# A nanobody against the helical face of Collinsella RecX

An arginine stands out from a helix in the middle of this site, where all three CDR loops of the starting nanobody (VHH) meet it. The target is regulatory protein RecX from Collinsella, possibly a single domain of it. All structures and binding effects here come from computation, and none is an experimental result.

Target sequence: MSDIASAAVFFPEKAAVYQSSFQQVKPTSRLVLTLMDGSERTFRVPMRVGRILQADLDALPQSASEAVDYIDSLQRRVAFSYLVDVLSRRDHSTKEIQDKLKGQGFSPSSIESAVEKARQSRYLDDARFASYFVDERVRRGWGRIKIEQELQRRGVDPAEIPGYPEEFFDEQSDVERAAALLARKSIPENKPFEKLVRHLMSKGFSYSIARDAVQQRLCRDS

Starting nanobody: QVQLQESGGGLVQAGGSLRVSCAASGRRLVLYVMAWFRQAPGKEREFLAAMSLAGFARYGDSVRGRFTISRDYAKNSVDLQLDGLRPEDTAVYYCAADDDGPLGLPSGDYQYWGQGTQVTVSS

In silico complex, binder last:
């Protein structure tokens, strides 16, 4: 008979929590079930889930299989609550949310459940996230290549953005944006063409856009 | 099923502080989204604060920086610390709870409500 004889929650030491905060990996708590036959089952759960379990251990079913289901259900509820809290502060990509939930120690199944629920409720929408991201980064002076690299790191394929790239970029306006960045920069005394092109490419502009903008800058001042 | 009871209301001078508490019988509040609202005579119920199941706190704009929501696990209560009180804060203060609903959002419908506690701020 797989009934539970006892249950306890263990939290990590303060030193371990402090170290994990610097590395952005949150330590987890442990729920230990001791079964009637003396065997043990251990579950790693997020700290908040552990707090809830510790505060209400009497809510655990006596059956081990039902207790596992209860723990899984609780993780799904808390994961979704965490997701909504994070999204209430700003929009996120699906990958950003998955990474945050994983960093909190949520199980893969609870993460999948929370993300699916969030998509159905429109709390997550990668096309919406990406459209705002592109507009905001263009205003900050980023070139298209850097923007696309950052979108890919955040799990978004630029090809899936409505109206991309034509509604966000065109060659003439990109040259004008790059030239505006150069207008505030002094012309280097040594190898000015090469250095200015490298500068613009470091901002994410293509070589052809950077070349054209630098040619305009250097021709005007010659 | 949970029954909620507020306490800690009373008369206080402007600029003073009070702590109102929401306690439950029969159920642990740790599994609930908890919120505080208030209602002055002739006015609509106003959202003050909420604490999500994940432990995040949210505040209404009129009270941000002055009110603080917290859980007391030992007392099975959720408290609202009221600082910098003004005569405009005079109202009946209600706690609310939900185990499936609004995720701590200001406009959510809460399933369980307390009876309220009167807070009166004199000028």
């Amino acid at each position: 008979m797989s009934d539970i004889a006892s249950a306890a929650v263990f939290f990590p030491e303060k030193a371990a929590v402090y170290q994990s905060s610097f590395q952005q990996v949150k330590p987890t708590s442990r729920l230990v079930l001791t079964l009637m036959d003396g065997s043990e089952r251990t579950f790693r759960v997020p700290m908040r889930v552990g707090r809830i379990l510790q505060a209400d251990l009497d809510a655990l079913p006596q059956s081990a299989s039902e207790a596992v289901d209860y723990i899984d259900s609780l993780q799904r509820r808390v994961a979704f609550s965490y997701l909504v809290d994070v999204l209430s502060r700003r929009d996120h990509s699906t990958k950003e949310i998955q990474d945050k939930l994983k960093g909190q120690g949520f199980s893969p199944s609870s993460i999948e459940s929370a993300v699916e629920k969030a998509r159905q409720s429109r709390y997550l929408d990668d096309a919406r996230f990406a459209s705002y991201f592109v507009d905001e980064r263009v205003r900050r002076g980023w070139g298209r290549i850097k923007i696309e690299q950052e979108l890919q790191r955040r799990g978004v394929d630029p090809a899936e953005i409505p109206g991309y790239p034509e509604e966000f970029f065109d060659e003439q306006s990109d040259v004008e944006r790059a030239a505006a960045l150069l207008a505030r920069k002094s012309i280097p005394e040594n190898k000015p063409f090469e250095k200015l092109v490298r500068h613009l490419m470091s901002k994410g502009f293509s070589y052809s856009i950077a070349r054209d903008a630098v040619q305009q800058r250097l021709c005007r001042d010659s | 099923q949970v029954q909620l009871q507020e306490s800690g209301g009373g008369l206080v001078q402007a600029g003073g502080s009070l702590r109102v508490s929401c306690a439950a019988s029969g159920r642990r509040l740790v599994l609930y989204v908890m919120a505080w609202f208030r209602q002055a005579p002739g006015k609509e119920r106003e959202f003050l604060a909420a604490m999500s199941l994940a432990g995040f706190a949210r505040y209404g704009d009129s009270v941000r920086g002055r009110f603080t929501i917290s859980r007391d696990y030992a007392k099975n209560s959720v408290d609202l610390q009221l600082d910098g009180l003004r005569p405009e804060d005079t109202a009946v203060y209600y706690c609310a709870a939900d185990d499936d609903g609004p995720l701590g959002l200001p406009s959510g419908d809460y399933q369980y409500w307390g009876q309220g506690t009167q807070v009166t701020v004199s000028s």

Numbering is sequential along each chain and follows no antibody scheme. Each step makes swaps in the baseline, the best nanobody so far, and is compared with it.

## CDR1 and CDR2 on the helices

The first step puts alanine in place of Val30, tyrosine in place of Phe56 and lysine in place of Arg58. Val30 rests on target Ile52 and Ala55, and Phe56 on target Tyr82, Asp85 and Arg89. Arg58 forms a salt bridge with that aspartate and a hydrogen bond with target Ser88. Predicted affinity is far lower, and the baseline stays. No reliable pose emerges, so the cause cannot be traced.

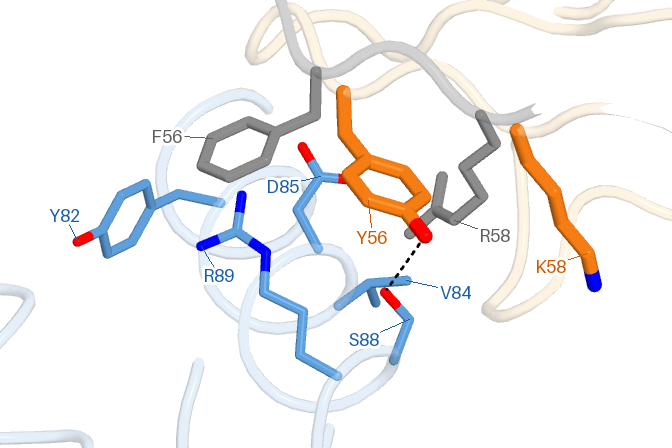
Tyrosine in place of Phe56 and lysine in place of Arg58 near target Tyr82, Asp85 and Ser88, with old side chains gray, new ones orange and target residues blue. Here and below, any dashes link polar atoms that lie close in one sampled model; the discussion ignores those that don't recur across predictions.

Next come histidine in place of Arg28, threonine in place of Leu31 and glutamate in place of Leu53. Arg28 contacts target Ala55 and Asp56. Both leucines touch target Ile52 and Arg77, the central arginine, and Leu53 also meets target Arg48, Val78 and Ser81. The set is predicted to destabilize the complex severely and is dropped. The pose is uncertain, though a charge pressed against nonpolar Ile52 and Val78 could be costly.

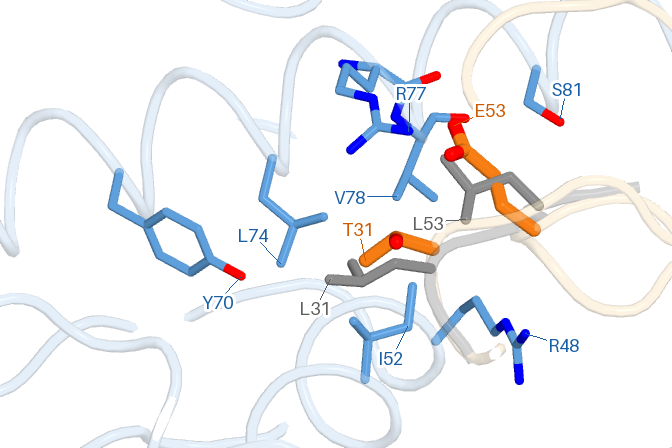
Glutamate in place of Leu53 and threonine in place of Leu31, overlaid on the baseline pose near target Ile52, Arg77 and Val78.

Another step tries lysine in place of Arg28 and tyrosine in place of Leu31, whose contacts are as above. The pair is predicted to strengthen binding and becomes the baseline. Lys28 stays against target Asp56 but loses the hydrogen bond to the Ala55 backbone. Tyr31 keeps the leucine's contacts, reaches target Leu74 and hydrogen-bonds to Asp56 and Tyr70. A ring with a hydroxyl plausibly suits this mixed surface, though neither swap can claim the gain alone.

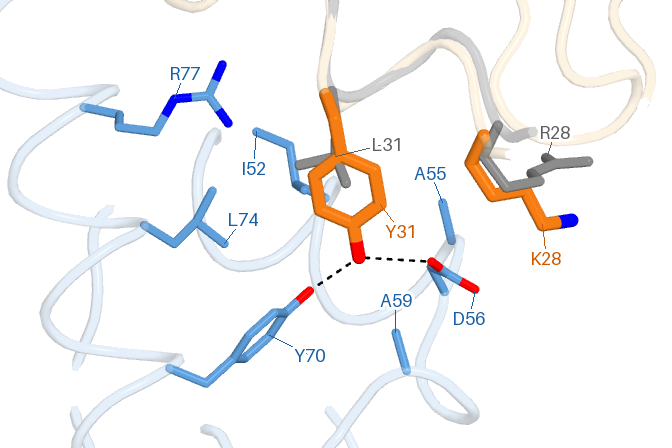
Tyrosine in place of Leu31 and lysine in place of Arg28, with target Ile52, Asp56, Tyr70 and Leu74.

With leucine in place of Gly55, which only grazes target Arg48, predicted affinity is lower, and glycine stays. The leucine leans on Arg48, while binder Tyr73 loses its hydrogen bond to that arginine and Tyr31 leaves target Leu74. Nonpolar bulk here may disturb neighboring contacts.

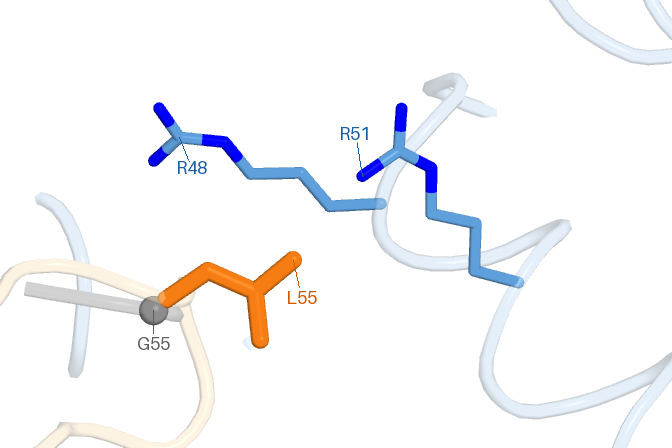
Leucine in place of Gly55, beside target Arg48 and Arg51.

Leucine in place of Val30 lengthens the side chain on target Ile52 and Ala55. This is predicted to weaken binding and is not kept. Leu30 touches the same residues, and binder Lys28 even gains a salt bridge to target Asp56, so the contacts do not explain the loss.

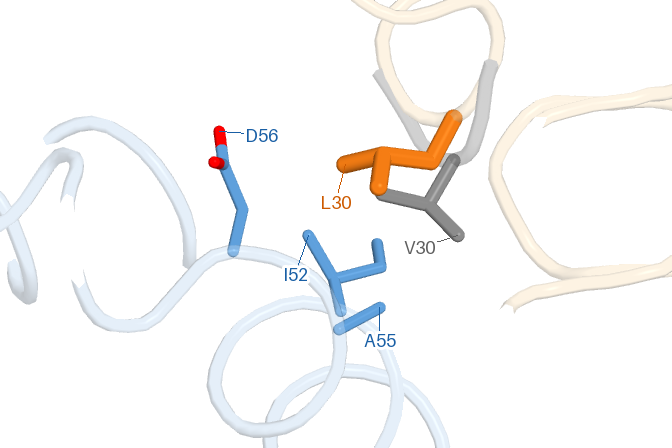
Leucine in place of Val30, with target Ile52, Ala55 and Asp56.

## CDR3 and the center of the site

One step combines asparagine in place of Val33, serine in place of Phe56 and phenylalanine in place of Pro102. Val33 has no steady contact, Phe56 lies on target Tyr82 and Asp85, and Pro102 on target Phe80, Ser81 and Val84. Together the swaps are predicted to stabilize the complex, and all enter the baseline. Asn33 brushes Ser81, and Ser56 retains only Asp85. Phe102 spans target Phe80, Lys117, Ser121 and Tyr123. Its ring may help by covering this partly aromatic patch, but it is not tested alone.

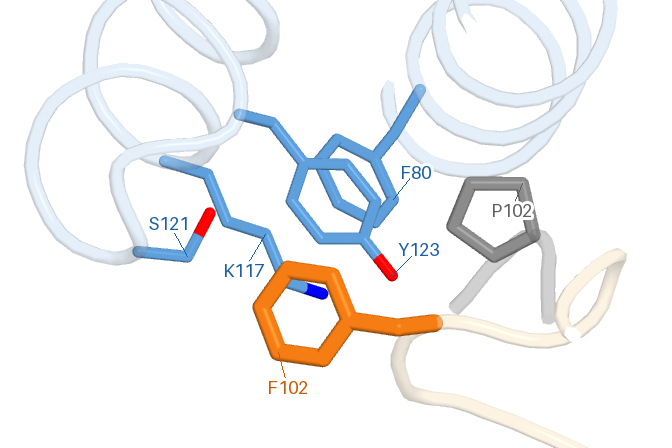
Phenylalanine in place of Pro102 near target Phe80, Lys117, Ser121 and Tyr123, with the old binder overlaid on the new pose.

Asparagine goes in place of both Gly55, at the edge of target Arg48, and Gly104, which has no steady partner. Predicted affinity is about the same, so the baseline stands. Asn55 lies against Arg48, and Asn104 finds no partner. A polar amide may suit that arginine better than leucine does.

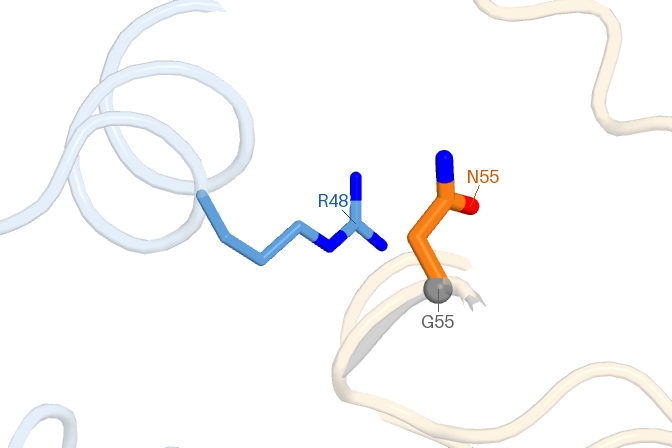
Asparagine in place of Gly55, next to target Arg48.

The following step has alanine in place of Lys28, isoleucine in place of Leu53 and arginine in place of Leu105. Lys28 rests on target Asp56, Leu53 sits among target Arg48, Ile52, Arg77, Val78 and Ser81, and Leu105 lacks steady contact. Predicted affinity is much lower, and the set is discarded. Ala28 and Ile53 only skim their former partners, Arg105 finds none, and binder Asp99 loses its backbone hydrogen bond to Arg77. Isoleucine's earlier branch point may fit this hollow poorly.

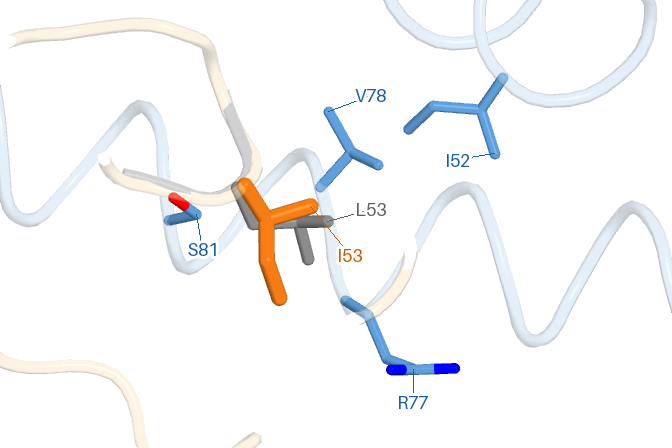
Isoleucine in place of Leu53, among target Ile52, Arg77, Val78 and Ser81.

Phenylalanine in place of Leu53, in that same hollow, comes with aspartate in place of Ser56 and glutamate in place of Asp100. Ser56 touches target Asp85, and Asp100 forms a salt bridge with target Lys117. The combination is predicted to weaken binding greatly and is left behind. Phe53 reaches target Leu74 but lacks the leucine's backbone hydrogen bonds, and Glu100 loses Lys117. Binder Asp56 pairs with target Arg48 but sits against the like charge of Asp85, which loses its bond to binder Ser52. Any of these could contribute.

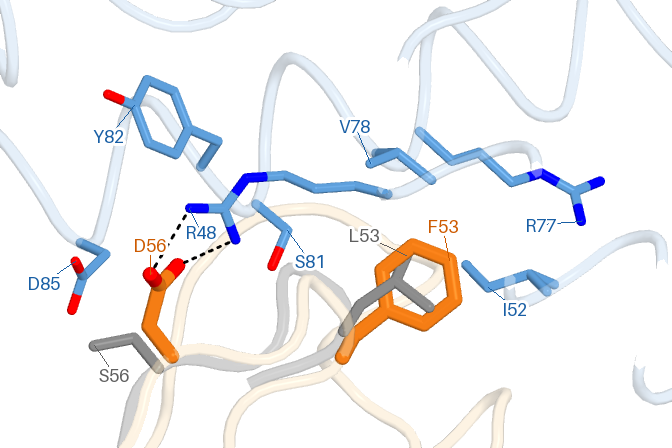
Phenylalanine in place of Leu53 and aspartate in place of Ser56, with target Arg48, Val78, Ser81 and Asp85.

## The sides of the site, at target Asp56 and Asp85

Arginine in place of Lys28 and alanine in place of Ser56 alter the residues touching target Asp56 and Asp85, respectively. Predicted affinity hardly moves, and neither swap is adopted. Arg28 regains the hydrogen bond to the target Ala55 backbone, and Ala56 still touches Asp85. Both positions seem to accept a similar side chain.

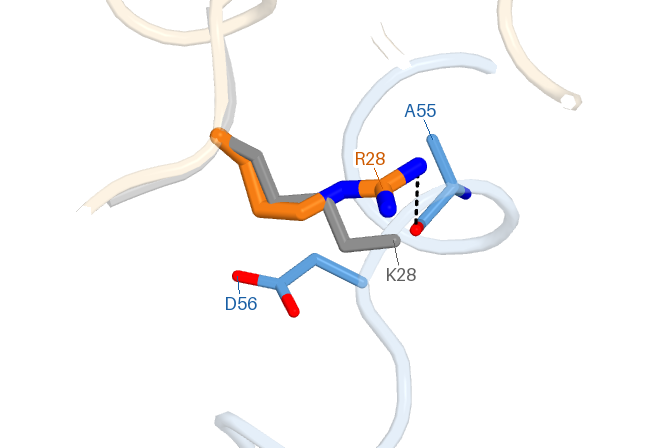
Arginine in place of Lys28, near target Ala55 and Asp56.

Then leucine in place of Tyr31 accompanies lysine in place of Ala54. Tyr31 contacts target Ile52, Asp56, Tyr70, Leu74 and Arg77. Ala54 lies on target Ser81 and Tyr82, its backbone hydrogen-bonded to the serine. The pair is predicted to destabilize the complex greatly and is not retained. No pose is trustworthy enough to show new contacts.

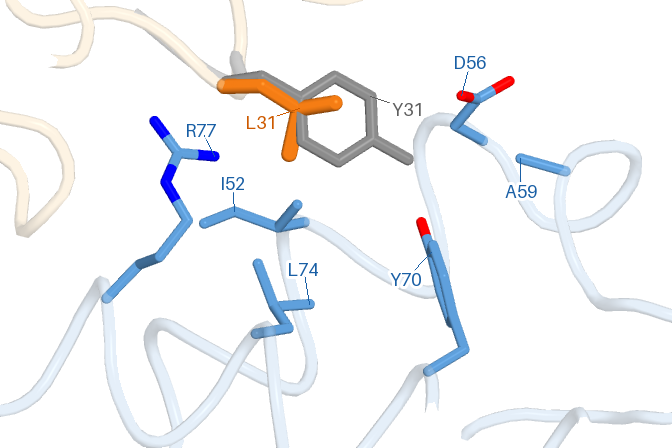
Leucine in place of Tyr31, overlaid on the baseline pose near target Ile52, Asp56 and Tyr70.

Leucine in place of Tyr31 is now tried alone, at the same contacts. Predicted affinity is essentially unchanged, and tyrosine stays. Leu31 keeps only the backbone hydrogen bond to target Arg77, so the tyrosine's extra contacts appear dispensable in this baseline. That implicates Lys54 in the previous loss, perhaps because a long, charged side chain cannot fit where alanine meets the helix.

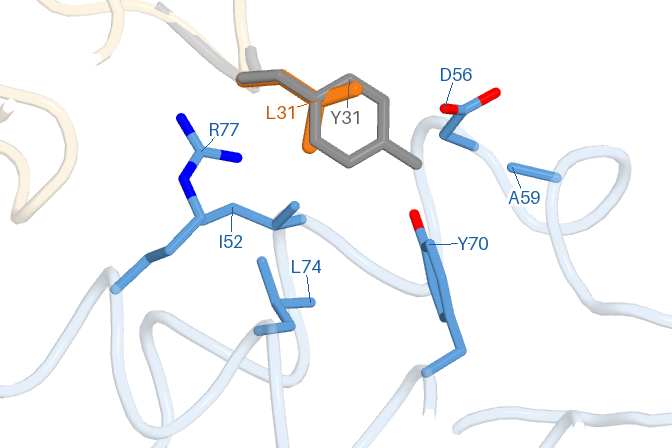
Leucine in place of Tyr31, with target Asp56, Tyr70 and Arg77.

The next swap is tyrosine in place of Arg58, which by now has only a glancing contact with target Ser88. Predicted affinity is higher, and this becomes the baseline. Tyr58 lies against target Asp85 and Ser88 and hydrogen-bonds to both. Its rigid ring probably holds a polar group there more steadily than the flexible arginine does.

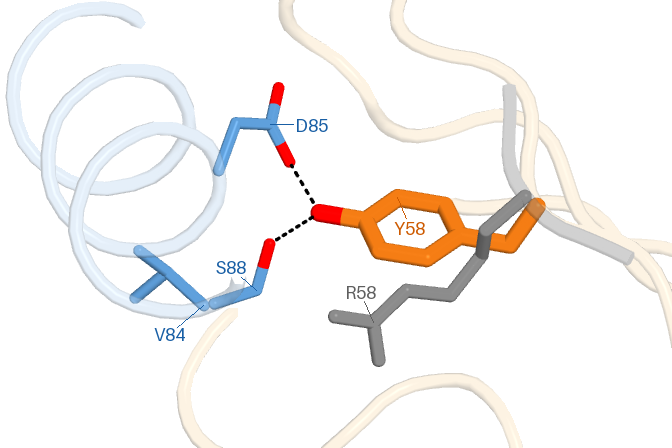
Tyrosine in place of Arg58, with target Val84, Asp85 and Ser88.

## The flanks of CDR3 and CDR1

Arginine in place of Leu105, which just brushes target Asp85, leaves predicted affinity about level and is not carried forward. Arg105 finds no steady partner, and binder Tyr58 no longer rests on Asp85. The new charge seems to have little to offer here.

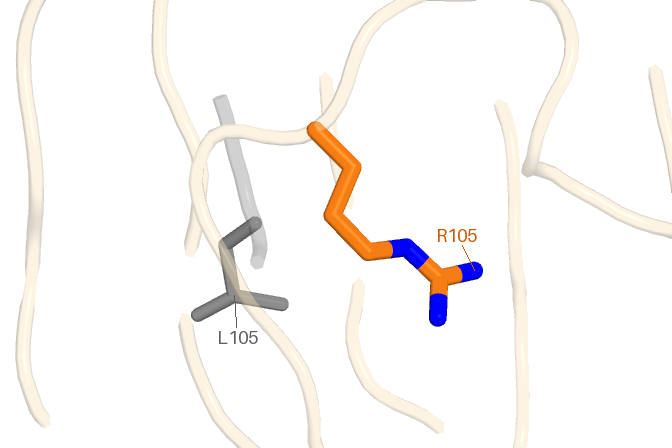
Arginine in place of Leu105, with the old binder overlaid on the new pose and no target residue close enough to draw.

Leucine goes in place of both Tyr31, still in its patch around target Asp56 and Tyr70, and the unengaged Gly104. There is little change in predicted affinity, and the baseline holds. Leu31 touches target Ile52 and keeps its backbone bond to Arg77, while Leu104 grazes target Tyr123. Both positions again look tolerant.

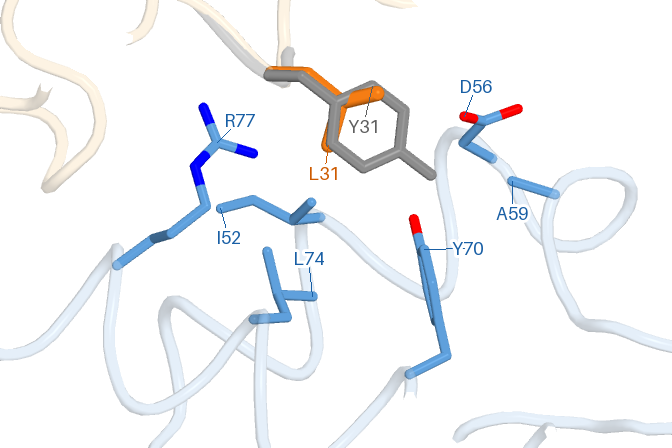
Leucine in place of Tyr31, near target Ile52, Leu74 and Arg77.

Serine in place of Leu29 changes a CDR1 residue with no steady target contact. It is predicted to weaken binding sharply and is dropped. The pose is unreliable and contacts offer no explanation, but the leucine may support the loop's shape from within.

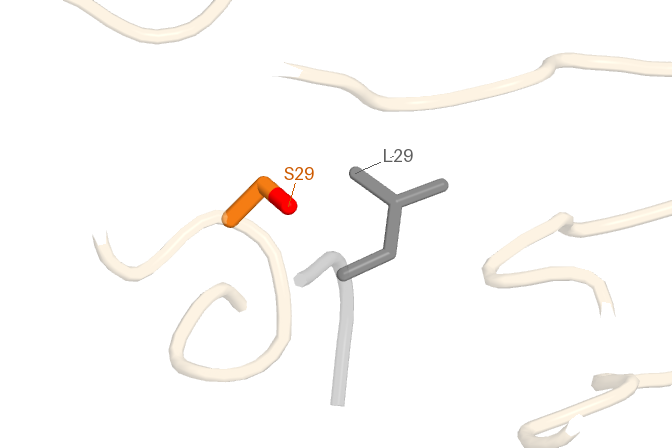
Serine in place of Leu29, overlaid on the baseline pose with no target residue close enough to draw.

A further step brings isoleucine in place of Val30, aspartate in place of Ala54 and valine in place of Phe102. Val30 touches target Ile52 and Ala55, Ala54 touches target Ser81 and Tyr82, and Phe102 meets target Phe80, Ser121 and Tyr123. Predicted affinity is far lower, so the baseline remains. No dependable pose is found. Crowding at 30 or 54 would fit earlier steps, but the lost ring could also matter.

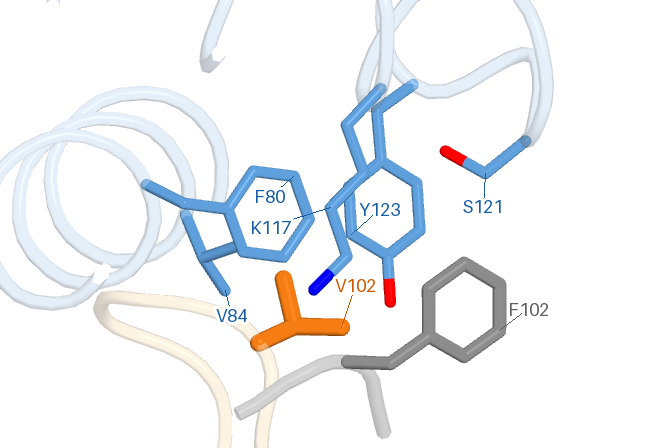
Valine in place of Phe102, overlaid on the baseline pose near target Phe80, Ser121 and Tyr123.

## The whole interface

The best design carries Lys28, Tyr31, Asn33, Ser56, Tyr58 and Phe102. Its predicted affinity is far higher than that of the starting nanobody, and its interface is modelled with confidence.

Final nanobody: QVQLQESGGGLVQAGGSLRVSCAASGRKLVYYNMAWFRQAPGKEREFLAAMSLAGSAYYGDSVRGRFTISRDYAKNSVDLQLDGLRPEDTAVYYCAADDDGFLGLPSGDYQYWGQGTQVTVSS

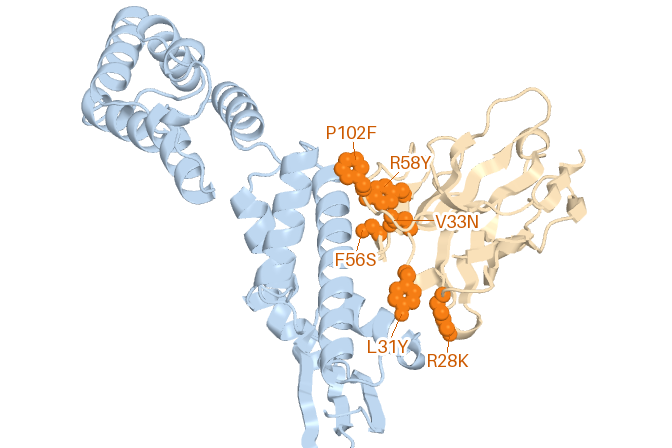
The final complex, with the target pale blue, the binder pale orange and side chains that differ from the start as orange spheres.

The predictions favor a snug center, with leucine at binder position 53 against target Arg77, Val78 and Ser81, alanine at 54 against Ser81 and Tyr82, and valine at 30 on Ile52 and Ala55. Backbone hydrogen bonds from binder positions 31 and 99 hold target Arg77. Farther out, they favor tyrosine at 58 for target Asp85 and Ser88, the best isolated gain, and less certainly phenylalanine at 102 on target Phe80. Binder position 28 accepts lysine or arginine, 31 tyrosine or leucine, and 56 serine or alanine.

The predictions argue against leucine at binder position 30 or 55, a charged side chain at 54, and serine at 29 despite its distance from the target. Replacing Leu53 or placing an acid beside target Asp85 also looks risky, though that evidence comes only from combined swaps.